# Editing a nanobody against a PaaD-like protein

The starting design is a 123-residue nanobody whose three binding loops (CDRs) rest against a PaaD-like protein (DUF59) from Acidobacteriaceae, involved in Fe-S cluster assembly. None of these binders has been made or tested, so structures and outcomes alike are computed.

Target sequence: MPLTEAEIRDALRDVYDPELPVNIVDLGLVYKVDLAADPDAPGLVPKQKVIIDLTLTTPGCPSHAQITEQIRNRLAGLQEVSTTEVNLVWEPKWSPARISLEAQQKLGIA

Starting design: AVQLQASGGGFVQPGGSLRLSCAASGFTSSSYVMGWFRQAPGKEREFVSAILVGSGYTYYADSVKGRFTISRDNSKNTVYLQMNSLRAEDTATYYCAASRLLSLRNIESYQYWGQGTQVTVSS

The predicted pose of the binder on its target:
Amino acid sequence: MPLTEAEIRDALRDVYDPELPVNIVDLGLVYKVDLAADPDAPGLVPKQKVIIDLTLTTPGCPSHAQITEQIRNRLAGLQEVSTTEVNLVWEPKWSPARISLEAQQKLGIA
Amino acid sequence: AVQLQASGGGFVQPGGSLRLSCAASGFTSSSYVMGWFRQAPGKEREFVSAILVGSGYTYYADSVKGRFTISRDNSKNTVYLQMNSLRAEDTATYYCAASRLLSLRNIESYQYWGQGTQVTVSS
């Protein structure tokens, strides 16, 4: 069975912000997950390319390389993923309202 | 208007301790970050530690982990930096800062700055 966007987002809940005690999905940093079949990829199972639109809590944050590497490493552990592309995007602008309610409570802002 | 007042600097011998204080006024909620930065002569201002005032979550630069402790007293709108096992390289002007953004170590995210307080560690 091919992976779904929801399954990718669930995997990304293992990826944490390097400063805050909240995963990148609950912080609202994952704007988009695209999946495309990759029929030319080698292996025993059908493979998919994953394309992630990622934002950051502040412009110019030096942490984006760390988060991007963690995303690639986490998704590389999935047999169905051939490659992961991470695009850094700034529109729409991130705000604390994008944080899940549970995570807002954990951070003391809800 | 938001105002920050830092205090507690001084002269101390290596291995000694100091406690810095930063009193904040003008915030209408606890949804903000308070942080400490330091600047030695001829160097760029660098991150030391930060705290999410609303939850008490703390974050430290690697160079001070295990030696410095940031804490808060929300009844006084004050954060503290307890500096133990001080070394000569800790000599700097220390600045407290505050931000309504949720980035802890990024100096550009800090919107409000207190005056500096000097910490000198020398034998």

Numbering runs sequentially along each chain, with no antibody scheme, and residues belong to the binder unless labelled as the target's. In CDR1, Ser31 touches target Ile109. CDR2 meets target Leu107, Pro21 and Glu19. In CDR3, Leu102 touches target Ile109, Leu104 lies against target Glu19 and Leu20, and Arg105 forms a salt bridge with that glutamate.

## Design 1

Leu52 rests on target Leu107, while Leu104 contacts target Leu20 and hydrogen-bonds through its backbone to target Glu19. How does predicted affinity change with Leu52 to Glu and Leu104 to Gln?

It falls, and no reliable pose emerges. Polar side chains probably suit these greasy neighbours poorly, though either edit could be responsible. The starting design remains the baseline, the best so far.

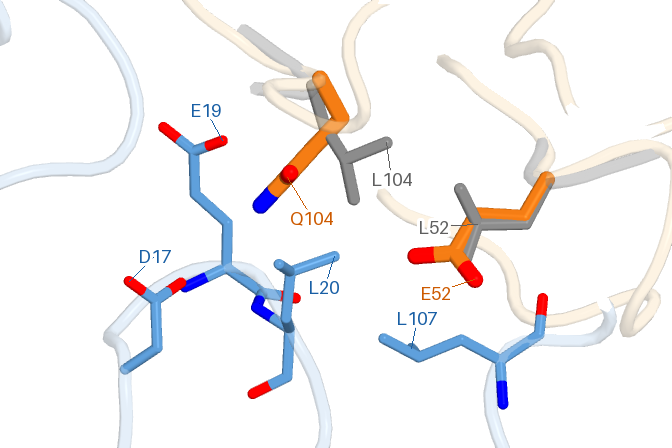
Leu52 to Glu and Leu104 to Gln, overlaid on the earlier pose, with old side chains gray, new ones orange, and target Asp17, Glu19, Leu20 and Leu107 blue. Here and below, any dashes link polar atoms that lie close in one sampled model; the text goes by what most predictions agree on, which may be fewer bonds.

## Design 2

What's the verdict on Leu52 to Val alone, shortening the side chain that meets target Leu107?

Unfavourable, with weaker predicted binding and an uncertain pose. Valine is still hydrophobic, so leucine's reach or shape may matter too.

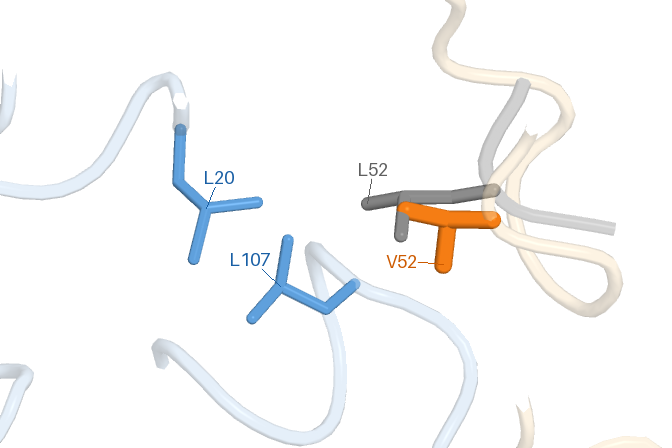
Leu52 to Val, with target Leu20 and Leu107.

## Design 3

Ser103 in CDR3 grazes target Glu19 and Thr58. Does Ser103 to Leu leave predicted affinity intact?

No, predicted affinity drops, and the binder cannot be placed with confidence. There may be too little room for leucine.

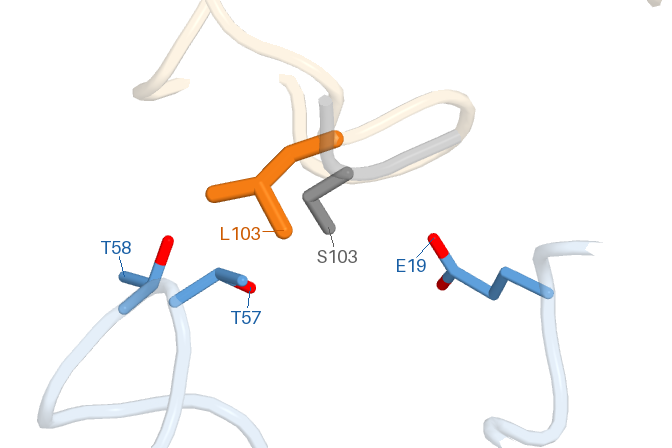
Ser103 to Leu, with target Glu19, Thr57 and Thr58.

## Design 4

Ser31 touches target Ile109, while Tyr57 in CDR2 lies on target Pro21 and hydrogen-bonds to the backbone of target Glu19. How do Ser31 to Trp and Tyr57 to Lys alter recognition?

Modelled recognition worsens, leaving no dependable pose. Tryptophan may crowd its site, or charged lysine may cover the proline poorly.

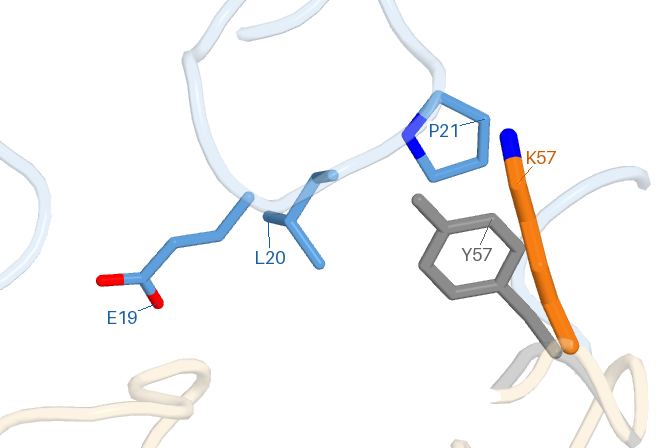
Tyr57 to Lys, overlaid on the earlier pose beside target Glu19, Leu20 and Pro21.

## Design 5

Tyr32 in CDR1 has no consistent target contact. What happens to predicted affinity with Tyr32 to Leu?

It rises, and this becomes the baseline. Leu32 only brushes target Ile109, but Leu102 gains contact with target Leu20, suggesting an indirect benefit from how the loops settle.

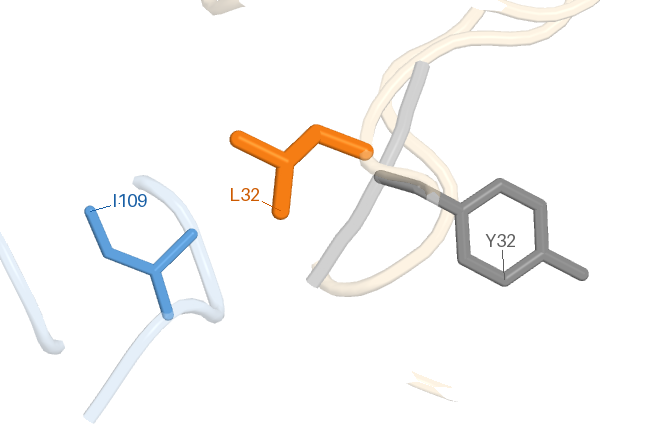
Tyr32 to Leu, with target Ile109.

## Design 6

Ser55 in CDR2 sits against target Leu107, and Leu102 now meets target Leu20 and Trp94. What's the verdict on Ser55 to Tyr with Leu102 to Val?

Strongly unfavourable: predicted binding is much weaker and the pose is unresolved. The ring may not fit, or valine may fall short of its hydrophobic partners.

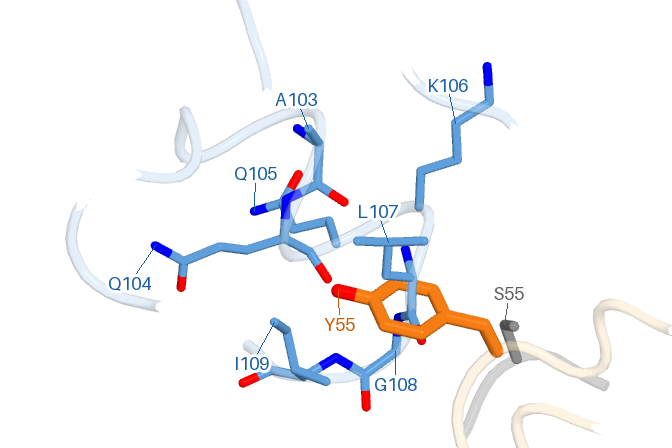
Ser55 to Tyr, overlaid on the earlier pose near target Lys106, Leu107 and Gly108.

## Design 7

Tyr57 contacts target Pro21 and the target Glu19 backbone. In CDR3, Arg100 has no steady partner and Ser109 skims target Thr58. Do Tyr57 to Leu, Arg100 to Asp and Ser109 to Gly leave predicted affinity intact?

No, predicted affinity actually increases, and all three join the baseline. Leu57 keeps the proline contact without the hydrogen bond, while Asp100 and Gly109 lightly touch target Pro96 and Thr58, respectively. Leu32 settles onto target Pro96 and Ile109, and Ser55 gains a backbone-to-backbone hydrogen bond with target Leu107. These gains may outweigh further hydrogen bonds lost, from Leu104 to target Glu19 and Arg105 to target Ser63, but no single edit can be credited.

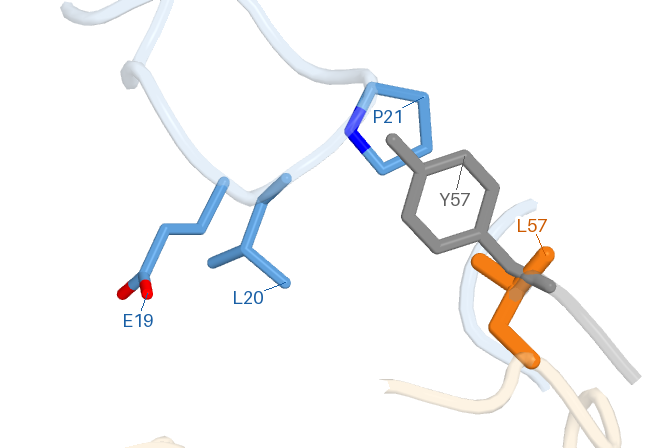
Tyr57 to Leu, with target Glu19, Leu20 and Pro21.

## Design 8

Leu32 lies against target Pro96 and Ile109, and Gly109 grazes target Thr58. How does predicted affinity respond to Leu32 to Tyr with Gly109 to Ala?

It falls, although both positions keep their contacts. Leu104 regains its hydrogen bond to target Glu19, but it and Leu102 lose target Leu20, and Asn106 loses a hydrogen bond to target Pro59. A shift in CDR3 may explain the cost.

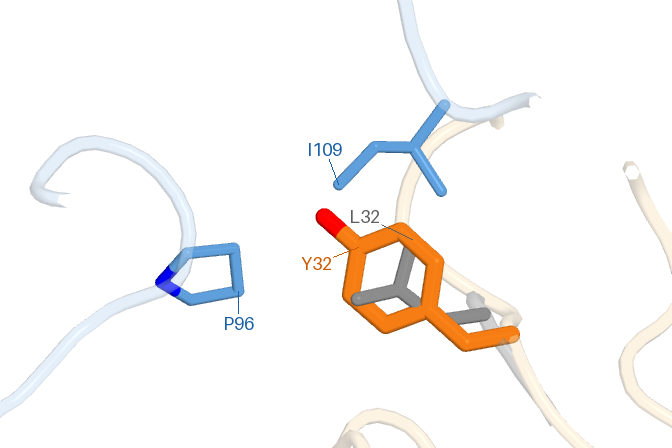
Leu32 to Tyr, with target Pro96 and Ile109.

## Design 9

Ser103 just reaches target Thr58. How does Ser103 to Thr alter recognition?

Predicted recognition worsens. The light touch persists and Leu102 gains a backbone hydrogen bond to target Thr57, so the contacts do not explain the result. As with leucine here, extra bulk may be unwelcome.

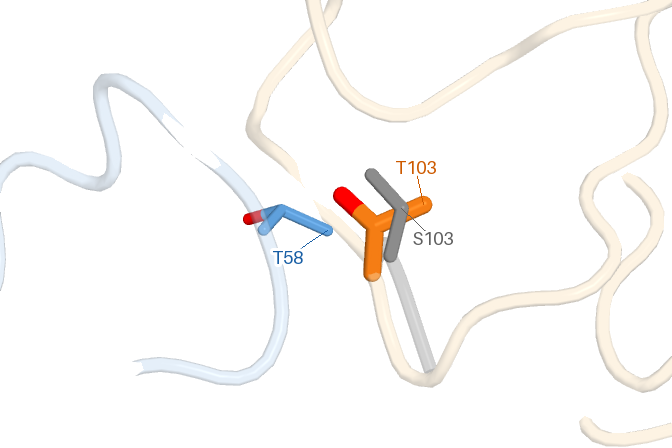
Ser103 to Thr, with target Thr58.

## Design 10

Gly54 in CDR2 brushes target Leu107 and Gly108. What's the verdict on Gly54 to Ser?

Very unfavourable, with far weaker predicted binding and no trustworthy pose. The loop may need glycine's small size or the backbone angles it allows.

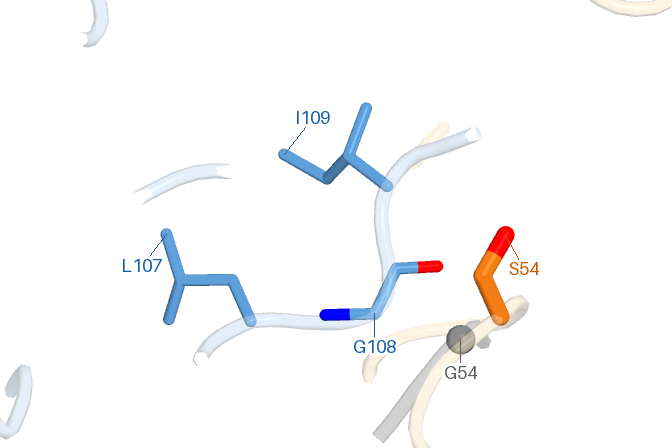
Gly54 to Ser, with target Leu107, Gly108 and Ile109.

## Design 11

Glu108 in CDR3 makes glancing contact with target Pro59 and Gly60. Does Glu108 to Thr leave predicted affinity intact?

Yes, predicted affinity is about the same, and the baseline keeps Glu108. Threonine hydrogen-bonds to the target Pro59 backbone, perhaps merely replacing a bond to water.

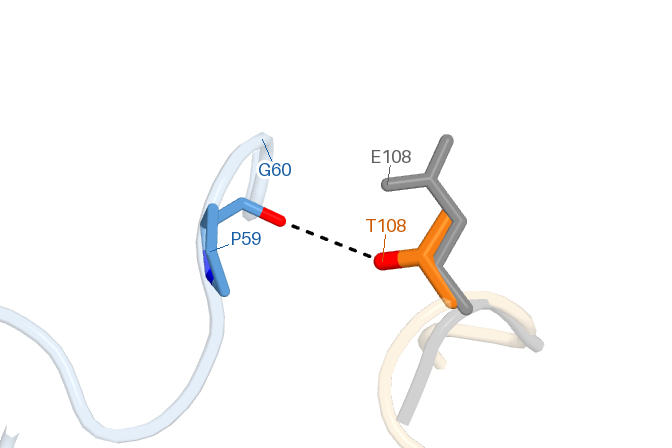
Glu108 to Thr, with target Pro59 and Gly60.

## Design 12

Ser55 holds target Leu107, while Asn106 in CDR3 hydrogen-bonds to target Thr58 and the target Pro59 backbone. How do Ser55 to Ala and Asn106 to Leu alter recognition?

Modelled recognition improves, and both enter the baseline. Ala55 preserves serine's packing and backbone bond, which needs no hydroxyl. Leu106 lies across target Thr58, Cys61 and Pro62, and Ser103 replaces Leu101 against that threonine. Nonpolar cover may suit this target loop, though neither edit is tested alone.

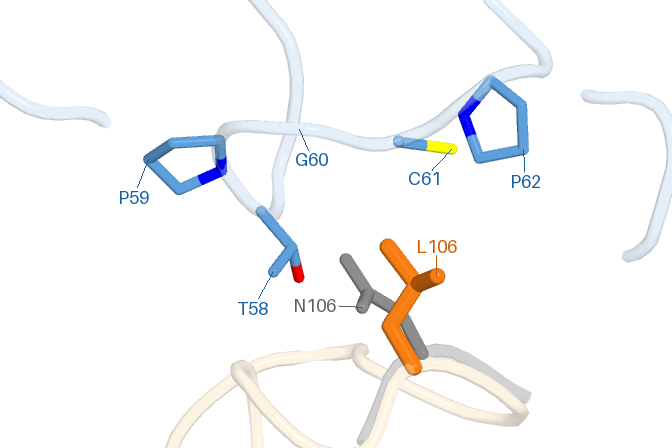
Asn106 to Leu, with the target loop from Thr58 to Pro62.

## Design 13

Leu52 rests on target Leu107, Gly54 skims target Leu107 and Gly108, and Asp100 grazes target Pro96. How does predicted affinity change with Leu52 to Val, Gly54 to Phe and Asp100 to Asn?

It falls sharply. Val52 loses target Leu107 and only brushes target Leu20, Phe54 presses on target Gly108, and Asn100 keeps the same faint contact. Earlier single edits at 52 and 54 make those positions the likelier causes.

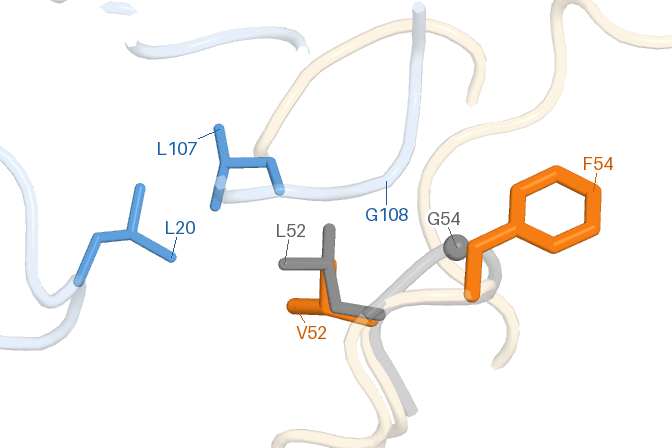
Gly54 to Phe and Leu52 to Val, with target Leu20, Leu107 and Gly108.

## Design 14

Leu106 covers target Thr58, Cys61 and Pro62, while Gly109 hardly meets that threonine. What's the verdict on Leu106 to Asn with Gly109 to Ser?

Strongly unfavourable, with much weaker predicted binding. Asn106 retains only target Pro62. Ser109 and Leu101 now lie on target Thr58 in place of Ser103, and Leu104 regains its bond to target Glu19. However, Leu101 loses packing against target Trp94 and Leu102 against target Thr57. Reduced hydrophobic cover is a plausible cause.

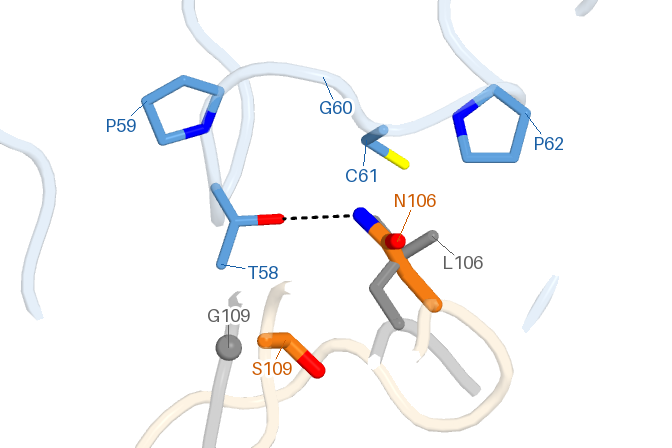
Leu106 to Asn and Gly109 to Ser, with target Thr58 through Pro62.

## Design 15

Leu104 leans on target Glu19. Does Leu104 to Asn leave predicted affinity intact?

No, predicted affinity drops steeply, and the pose becomes unreliable. Glutamate has a nonpolar stem beneath its charge, and leucine probably suits that stem and neighbouring target Leu20 better than an amide does.

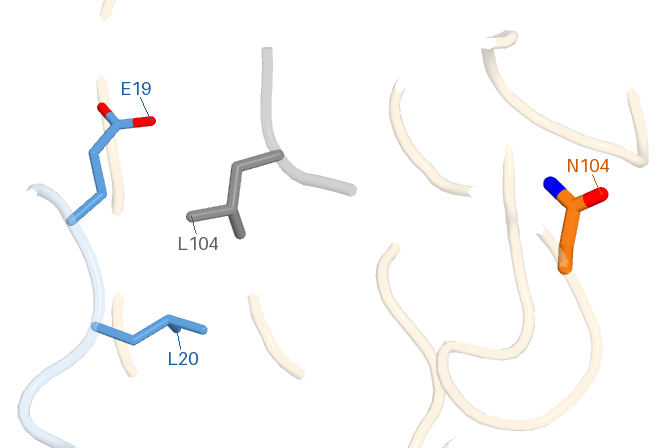
Leu104 to Asn, overlaid on the earlier pose beside target Glu19 and Leu20.

## Design 16

Val53 in CDR2 has no lasting target contact, and Ser103 sits against target Thr58. How do Val53 to Leu and Ser103 to Gly alter recognition?

Predicted recognition improves, and both are kept. Leu53 still lacks a steady partner and Gly103 only grazes target Thr58, so contacts offer no explanation. Glycine may ease the loop's fit, consistent with larger residues faring worse here, but Leu53 could also contribute.

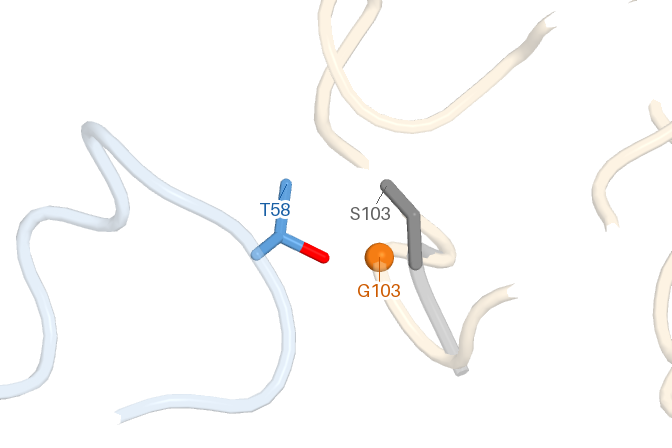
Ser103 to Gly, with target Thr58.

## What this target wants

Design 16 is the best overall, with far better predicted binding than the start and a moderately confident interface. It carries Leu32, Leu53, Ala55, Leu57, Asp100, Gly103, Leu106 and Gly109.

Final sequence: AVQLQASGGGFVQPGGSLRLSCAASGFTSSSLVMGWFRQAPGKEREFVSAILLGAGLTYYADSVKGRFTISRDNSKNTVYLQMNSLRAEDTATYYCAASDLLGLRLIEGYQYWGQGTQVTVSS

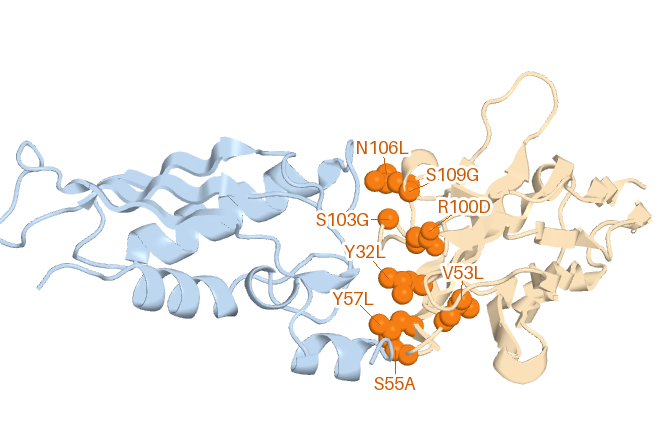
The final complex, with the target pale blue, the binder pale orange, and side chains that differ from the start as orange spheres.

The predictions favour a leucine-rich interface. Leu32 covers target Pro96 and Ile109, Leu52 meets target Leu107, and Leu57 meets target Pro21. In CDR3, Leu101 and Leu102 share target Trp94, Leu102 and Leu104 share target Leu20, and Leu106 spans target Thr58, Cys61 and Pro62. Single edits support leucine most directly at 32, 52 and 104.

Polar contacts complete the modelled fit. Target Glu19 takes a salt bridge from Arg105 and a hydrogen bond to its backbone from Tyr59, while the backbones of Ala55 and Leu102 bond to target Leu107 and Thr57, respectively.

The predictions also favour glycine at 54 and, less certainly, small residues at 55, 103 and 109. They argue against adding bulk there, shortening the contact leucines or making them polar, and counting on an extra hydrogen bond to raise predicted affinity.